# Mutating a minibinder against a histidine phosphatase family protein

The surface covered by this binder consists of a helix, the loops at either end of it, a short strand and a few neighboring residues. It belongs to a histidine phosphatase family protein from an Alphaproteobacteria bacterium. All structures and binding outcomes described here were computed, not measured.

Target sequence: MDLPFDTTRRRRIHLMRHAEADYFDAAGNRASDPRLVPLTARGRDEAAAMDALMADLPLDRVICSGLPRTIETASPHAARRFIPLEIVPALEEIRGGTPQSRQSLSPADYAYGFFRAHEPDARFAGGERYADFLARVAPAFDAILADLAWSNILIVAHGGVNRAILAHLFGLGLQHLAMFEQDSACLNVIDIDSDRDTGEIRRRVIRALNMTAHDPVKESLRWLTMEGMVRRAMAASSES

Starting binder, a helical design of 77 residues: MKKYSAKEVYELRYDYYKKLDKLNGKYGKAFVIALKYLLDLFLEELEESGGDDPELIEKFVYNFFATVKKFLEKFRR

Predicted starting complex, target first:
Amino acid sequence: MDLPFDTTRRRRIHLMRHAEADYFDAAGNRASDPRLVPLTARGRDEAAAMDALMADLPLDRVICSGLPRTIETASPHAARRFIPLEIVPALEEIRGGTPQSRQSLSPADYAYGFFRAHEPDARFAGGERYADFLARVAPAFDAILADLAWSNILIVAHGGVNRAILAHLFGLGLQHLAMFEQDSACLNVIDIDSDRDTGEIRRRVIRALNMTAHDPVKESLRWLTMEGMVRRAMAASSES
Amino acid sequence: MKKYSAKEVYELRYDYYKKLDKLNGKYGKAFVIALKYLLDLFLEELEESGGDDPELIEKFVYNFFATVKKFLEKFRR
Repeated sequence: MDLPFDTTRRRRIHLMRHAEADYFDAAGNRASDPRLVPLTARGRDEAAAMDALMADLPLDRVICSGLPRTIETASPHAARRFIPLEIVPALEEIRGGTPQSRQSLSPADYAYGFFRAHEPDARFAGGERYADFLARVAPAFDAILADLAWSNILIVAHGGVNRAILAHLFGLGLQHLAMFEQDSACLNVIDIDSDRDTGEIRRRVIRALNMTAHDPVKESLRWLTMEGMVRRAMAASSES
Repeated sequence: MKKYSAKEVYELRYDYYKKLDKLNGKYGKAFVIALKYLLDLFLEELEESGGDDPELIEKFVYNFFATVKKFLEKFRR
């Protein structure tokens, strides 16, 4: 949208986290590869609720990380608009460590790791360094932003990725990742005003953060997402 | 509409399901389920929106396989 007050054009970023995925099988055992898990039945309902809210919105591009849960969440948006679902692998979630590298981590180390992302050599669950994670996500996002051909985009990614994009886009650091909670199937809306001639970004405006169609006022969402993951993991271990 | 009879859509879905099922052993069940879901959604939108435009079918198939191709490039690294 060309603005009438200066030489800028407004573009809109819809930044979404995938809907709820099932990191545990029907027997309560951990999935062998947590990167390859599908959406839960509840996750599909969450994704459908957001798809319904966004059905009439214009979208020029639909992007996901390529992990199955992001493909499932993004698919209705791409199909409805007759556009391809683009895959950007650099937007894959921060990687946790091996079971061996995680053996010494306490429940608190798992639940609150994002609050310590700024500490020297900090790693997510014994795996990828938070600094390395930001260093791969930020350039991938900047490349999307540098392409001036689109006006309205949907990016379906992950809780860590969305935190990294928000922190990066607003000139924040690793110490700010934790403040951006990202519930399953949440939507963030950001407006970017760029000069029509030079492409220089003049304004960045948050219009929505962590909005959920299934629970708009967070009435039932009382646990942080990582707290919920730890609680499920502890429950699964106590049964075996 | 005339190019996209219910029988033709059924056969198209069946052929692509068979091709996607061949990926199951390499890439896991969750990817195959996700790609089948995307395929089904494209075919449903095609039936509702453009059943009489043969160029629209080619665009849907192209966009779906462009997605699959980009996904598979991940495994060349």

The starting design could not be placed on the target with confidence. Each variant was made from the best design so far and compared with it. Mutations always refer to the binder.

## Phe42Ala

Phe42Ala, in the binder's second helix, weakened predicted binding. Neither version had a reliable position on the target, so no contact could explain the cost of removing the aromatic ring. Phe42 stayed.

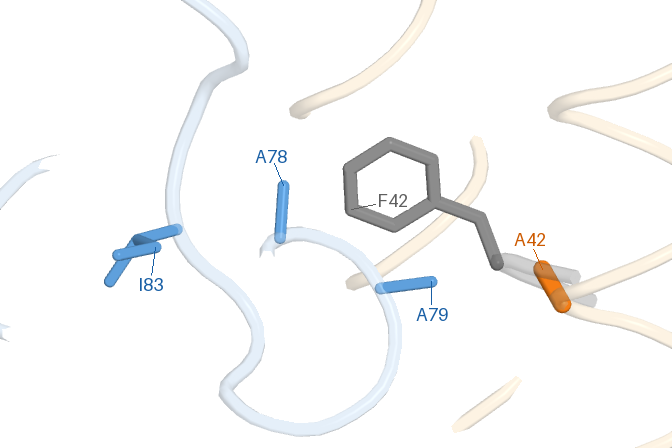
Phe42Ala near target Ala78, Ala79 and Ile83, with the old side chain in gray, the new one in orange and target residues in blue. Each close-up shows one of several predicted models, with close polar atoms joined by dashes; the text follows the consensus of the predictions, so the two can differ.

## Phe31Ser

With Phe31Ser, also in the second helix, predicted affinity rose sharply. The binder now had a credible placement, with Ser31 just brushing target Leu36 and Pro68. Such faint contact suggested that the benefit came from removing a ring that had obstructed docking. This became the best design so far.

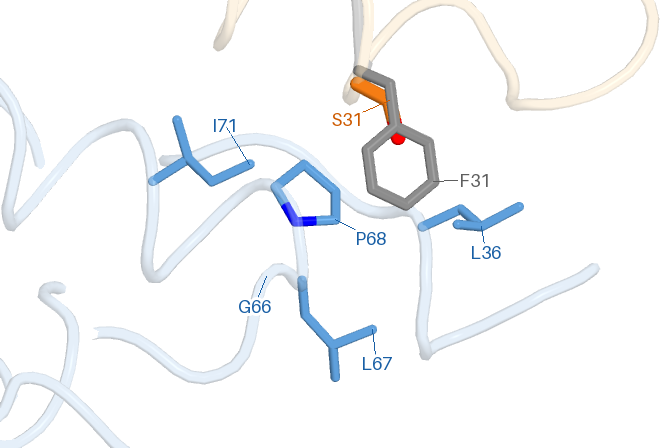
Phe31Ser beside target Leu36, Gly66, Leu67, Pro68 and Ile71.

## Ala6Met/Tyr27Glu

The Ala6Met/Tyr27Glu variant was superior by the score. Position 6, in the first helix, had no consistent target contact either way, and Glu27 grazed target Leu36 just as the tyrosine had. Elsewhere, binder Leu35 settled against target Ile71, while binder Lys74 lost its packing on target Pro89. These shifts did not reveal which mutation helped, and both were carried forward.

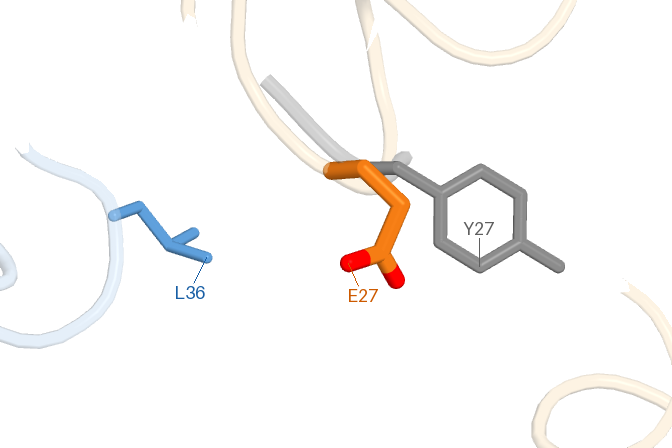
Tyr27Glu next to target Leu36.

## Leu41Trp

Leu41Trp was expected to reduce affinity. Both side chains lay against Ser75 and Pro76 in the target helix, so the larger ring found no new partner, and binder Tyr37 lost its packing on Pro76. The tryptophan may have crowded its neighbor one turn away. Leucine was retained.

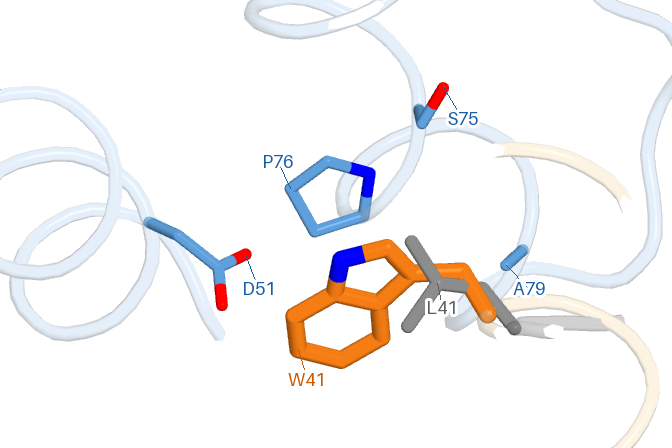
Leu41Trp with target Asp51, Ser75, Pro76 and Ala79.

## Leu38Tyr

Predicted affinity fell with Leu38Tyr. The tyrosine kept leucine's contacts with target Ser75 and Leu85 and added a hydrogen bond to the Leu85 backbone. However, binder Phe42 shifted from target Ala78 to Phe82, and binder Phe71 came off target Ile71. The extra bulk seemed to disturb more than the hydrogen bond repaid, and the mutation was dropped.

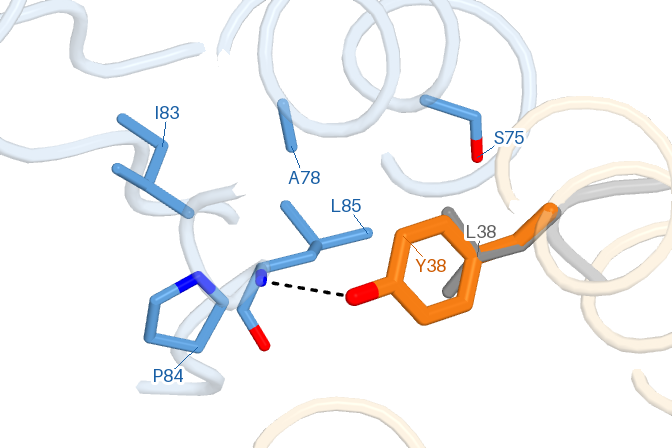
Leu38Tyr among target Ser75, Ala78, Ile83, Pro84 and Leu85.

## Lys70Asn

Lys70Asn, in the third helix, gave weaker predicted binding. Lysine had packed against Ile87 on the target strand, as its long hydrocarbon stem allows, whereas the shorter asparagine hardly reached it. Binder Tyr37 also lost its contact with target Pro76. Reduced packing was a plausible cost in this background, so the variant was set aside.

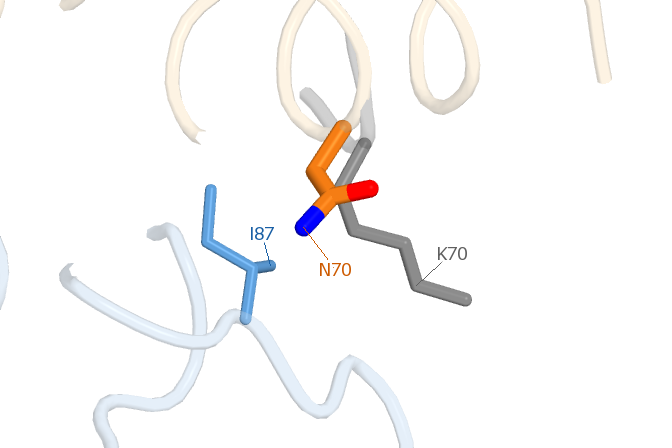
Lys70Asn beside target Ile87.

## Leu46Ala/Lys74Glu

Leu46Ala/Lys74Glu was far inferior by the score. Leu46 had rested on target Phe82, which alanine only skimmed. Lys74 had lightly touched target Gly66 and Glu92, while its replacement merely brushed Pro89. Lost hydrophobic cover and a negative charge near an acidic target residue could both have contributed. Neither mutation was kept.

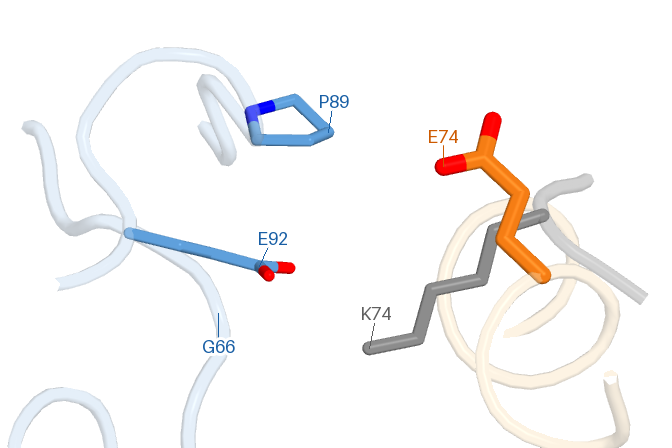
Lys74Glu near target Gly66, Pro89 and Glu92.

## Thr67Tyr/Phe71Asn

Predicted affinity dropped steeply with Thr67Tyr/Phe71Asn, and the binder no longer docked reliably. Thr67 had packed against target Leu85 and hydrogen-bonded to its backbone, while Phe71 had covered target Ile71 and Ile87. The pair replaced a compact hydrogen-bonding residue with a bulky one and a hydrophobic ring with a polar amide. Either change could have been responsible, and both were discarded.

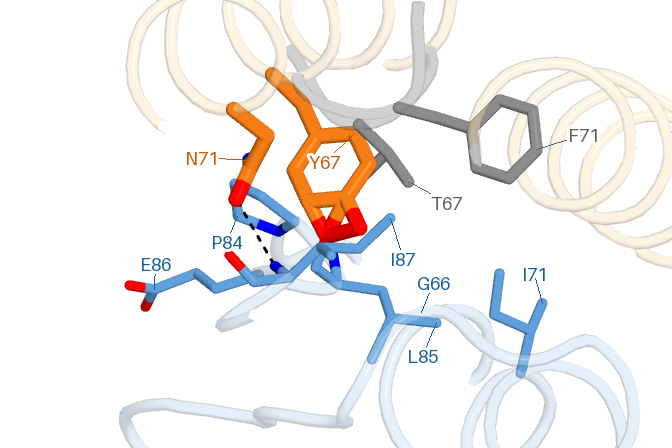
Thr67Tyr/Phe71Asn facing target Gly66, Ile71, Pro84, Leu85, Glu86 and Ile87.

## Glu27Leu/Thr67Tyr

Glu27Leu/Thr67Tyr made predicted binding much weaker, again leaving the placement uncertain. Glu27 had only grazed target Leu36, whereas Thr67 had supplied the hydrogen bond to target Leu85. Thr67Tyr was common to both variants that lost their placement, which made it the likelier cause, although it was never tested alone. The best design so far was unchanged.

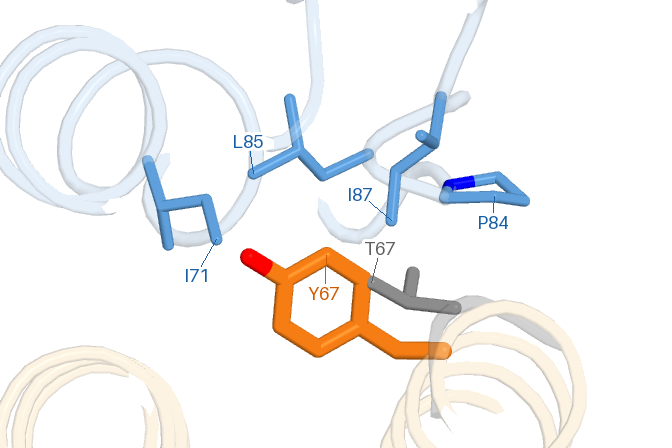
Thr67Tyr with target Ile71, Pro84, Leu85 and Ile87.

## Leu38Ala

Leu38Ala was expected to enhance affinity. Where leucine had pressed on target Ser75 and Leu85, alanine only lightly touched those residues and Ile71. The surrounding interface rearranged: binder Glu27 formed a salt bridge with target Arg35, binder Ala30 moved from target Pro68 to Leu36, and binder Tyr62 met target Pro84. Binder Leu35 and Tyr37 gave up packing on target Ile71 and Pro76, respectively.

Together with the tyrosine result, this suggested that space at position 38 was tight and that a small residue let the helices seat better. Ala38 was adopted.

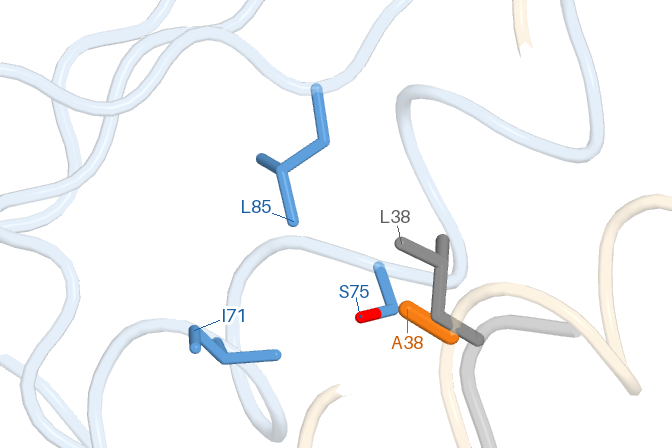
Leu38Ala facing target Ile71, Ser75 and Leu85.

## Ser49Glu

Ser49Glu left predicted affinity essentially unchanged. At this end of the second helix, serine had just reached target Phe82, and the longer glutamate packed against it. The added contact brought no evident benefit, so Ser49 remained.

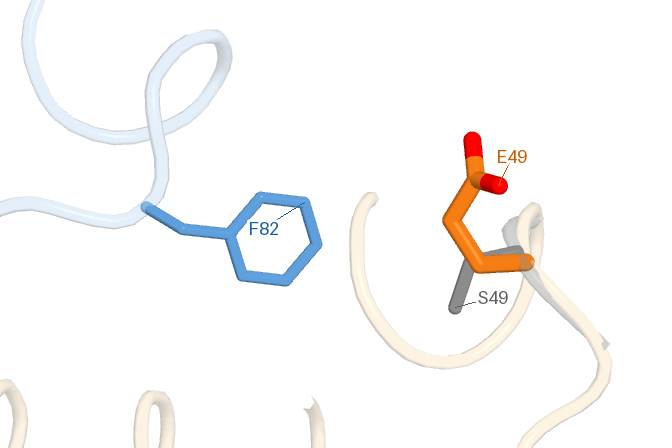
Ser49Glu beside target Phe82.

## Asn63Ala/Lys70Asn

Predicted binding was stronger with Asn63Ala/Lys70Asn. Asn63 had hydrogen-bonded to the backbone of target Phe82 and packed on Ile83 and Pro84. Alanine gave up the bond but nestled against all three. Binder Phe42 gained packing on target Phe82 and Ile83, and binder Phe60 also reached Phe82. Asn70 traded lysine's packing on target Ile87 for light contact with Leu85, Glu86 and Ile87.

A small nonpolar residue at 63 may have let the binder close around the target loop. Lys70Asn had been unfavorable alone, but that was before Leu38Ala, so the credit could not be firmly assigned. Both mutations were carried forward.

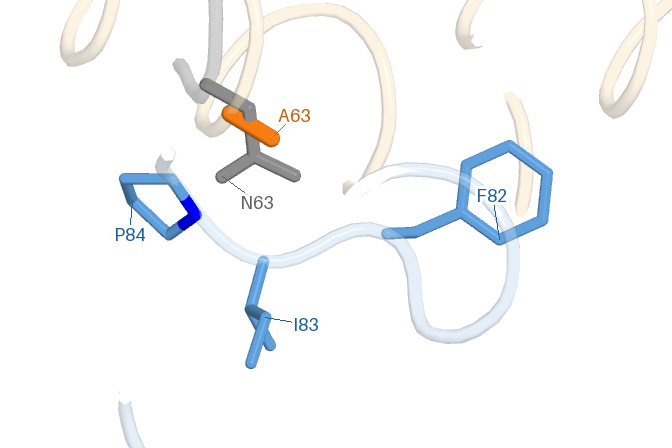
Asn63Ala against target Phe82, Ile83 and Pro84.

## Leu41Ser/Leu46Gly

Leu41Ser/Leu46Gly was expected to reduce affinity greatly. Ser41 lost leucine's packing on target Ser75 and Pro76 and only brushed Ala79. Gly46 scarcely met target Phe82, which also lost its contact with binder Phe42. A new hydrogen bond from binder Asn70 to the target Leu85 backbone apparently could not offset the missing hydrophobic surface, and glycine may also have loosened the helix. Both leucines stayed.

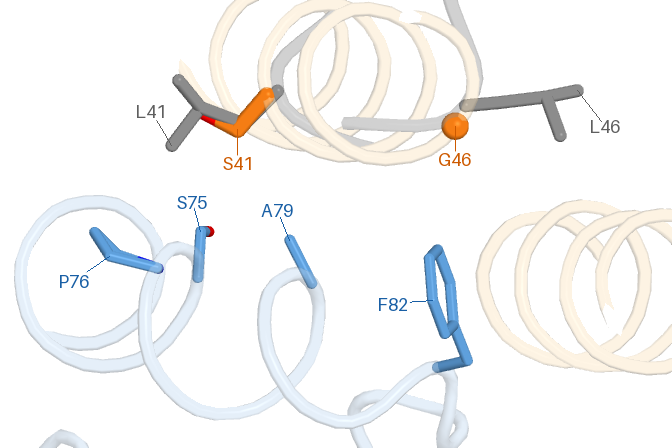
Leu41Ser/Leu46Gly opposite target Ser75, Pro76, Ala79 and Phe82.

## Tyr37Thr/Ala38Asn

With Tyr37Thr/Ala38Asn, predicted affinity fell a long way. Tyr37 had lain across target Glu72 and Ser75, but threonine made no lasting contact. Asn38 packed against target Ser75 and hydrogen-bonded to it, where alanine had barely reached. Losing the ring and refilling a tight site were both plausible costs, and the pair was rejected.

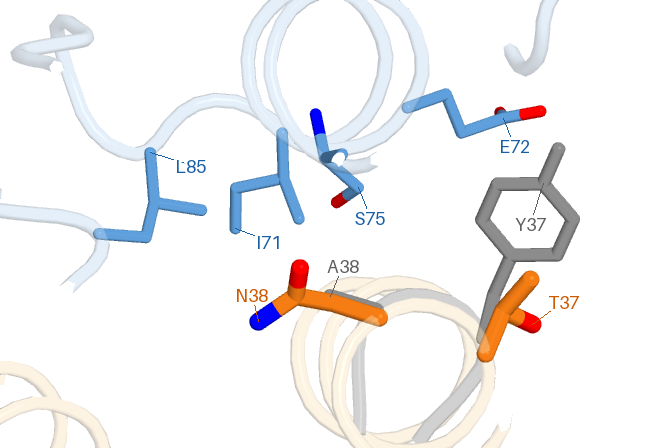
Tyr37Thr/Ala38Asn with target Ile71, Glu72, Ser75 and Leu85.

## Ala30Arg/Leu35Asp

The Ala30Arg/Leu35Asp variant was inferior by the score. Arg30 still packed on target Leu36 but brought a positive charge close to target Arg35, and binder Glu27 lost both its salt bridge to Arg35 and its packing on Leu36. Asp35, like the leucine, only grazed target Ile71.

Glu27 did escape the like charge of target Glu92, and binder Asn70, Phe71 and Arg77 gained contacts with target Leu85 or Pro89. Repulsion at position 30 or an acid at the formerly hydrophobic position 35 may have outweighed those gains. Neither mutation was retained.

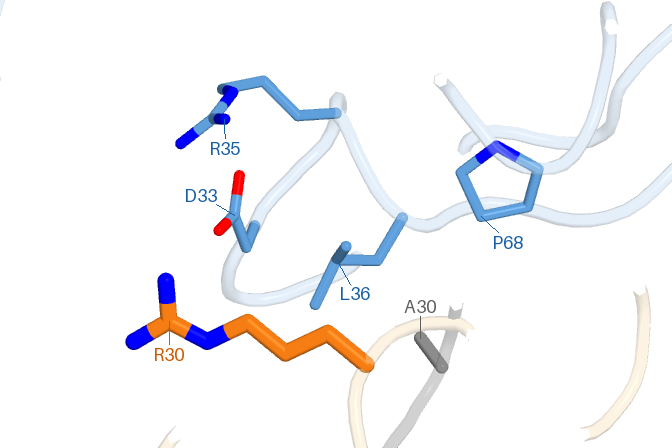
Ala30Arg near target Asp33, Arg35, Leu36 and Pro68.

## Leu46Phe

Leu46Phe gave far weaker predicted binding. The contacts did not explain it: both residues packed on target Phe82, binder Asn70 gained a hydrogen bond to the target Leu85 backbone, and binder Glu27 moved away from target Glu92. Since variants with smaller residues at 46 had also fared badly, albeit with second mutations, the site may have depended on leucine's size and shape. Leu46 was kept.

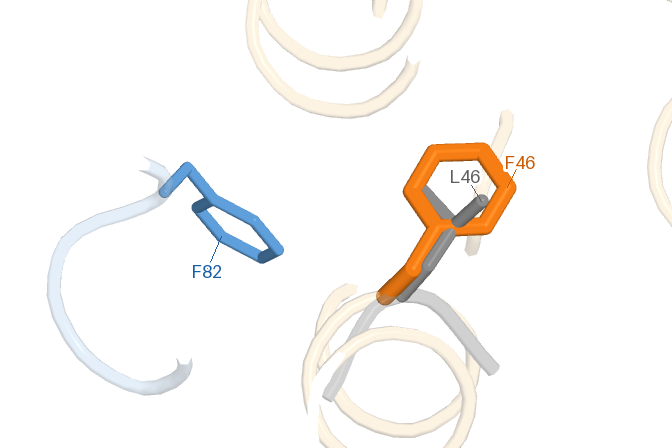
Leu46Phe against target Phe82.

## Leu35Asn/Leu41Met

Predicted affinity fell heavily with Leu35Asn/Leu41Met, and no dependable placement remained. Leu41 had packed on target Ser75 and Pro76, while Leu35 had only skimmed target Ile71. Methionine may have fitted less well, or a polar residue at 35 may have unsettled the binder's own packing. The two effects could not be separated, and the variant was dropped.

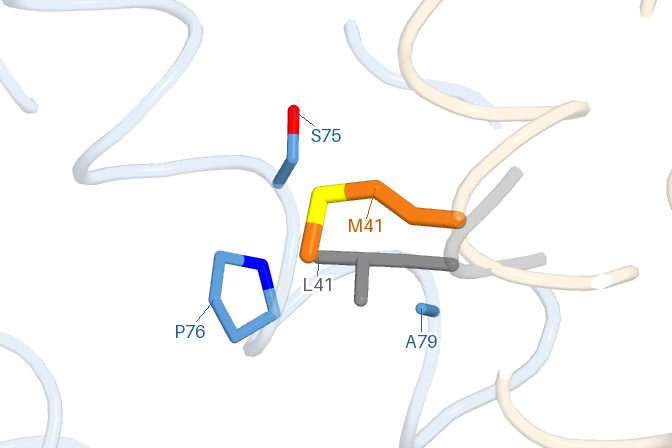
Leu41Met facing target Ser75, Pro76 and Ala79.

## What the predictions favor on this target

The best design overall carried Ala6Met/Tyr27Glu/Phe31Ser/Leu38Ala/Asn63Ala/Lys70Asn. Its predicted binding was far stronger than that of the start, and its interface was modelled with confidence.

Final sequence: MKKYSMKEVYELRYDYYKKLDKLNGKEGKASVIALKYALDLFLEELEESGGDDPELIEKFVYAFFATVKNFLEKFRR

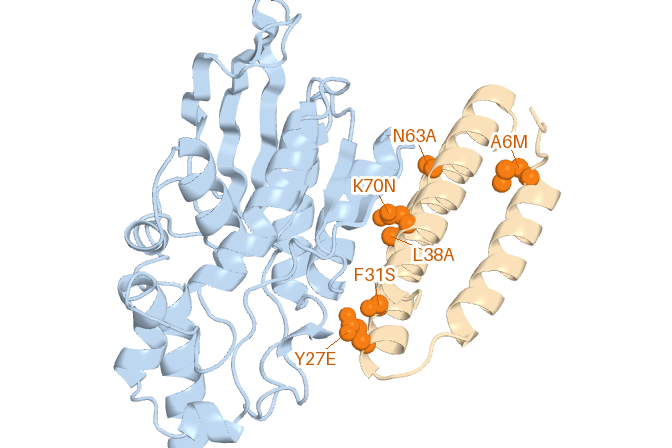
The final complex, with the target in pale blue, the binder in pale orange and side chains that differ from the start as orange spheres.

The predictions favored a largely hydrophobic face on the binder's second and third helices. Target Phe82 was surrounded by binder Phe42, Leu46, Leu56, Phe60 and Ala63, with Glu45 and Lys59 also packing against it. Binder Tyr62, Ala63 and Ala66 covered target Pro84. Along the target helix, the preferred set was aromatic Tyr37, medium-sized Leu41 and Phe71, whose ring bridged target Ile71 and Ile87.

Between these larger residues, small side chains were favored: serine at binder position 31, alanine at 38 and, less certainly, alanine at 63. The polar contacts worth preserving were binder Thr67 to the target Leu85 backbone, binder Glu27 to target Arg35, and binder Lys74 to target Glu92 and the Gly66 backbone, though none was tested in isolation.

The predictions argued against aromatic residues at binder positions 31, 38 and 46, tryptophan at 41, and probably tyrosine at 67. Paired mutations also cautioned against shrinking Tyr37, Leu41 or Leu46, making Leu35 or Phe71 polar, and placing like charges beside target Arg35 or Glu92. An added hydrogen bond was not enough to raise predicted affinity, and side chains sized to the available space appeared to matter more.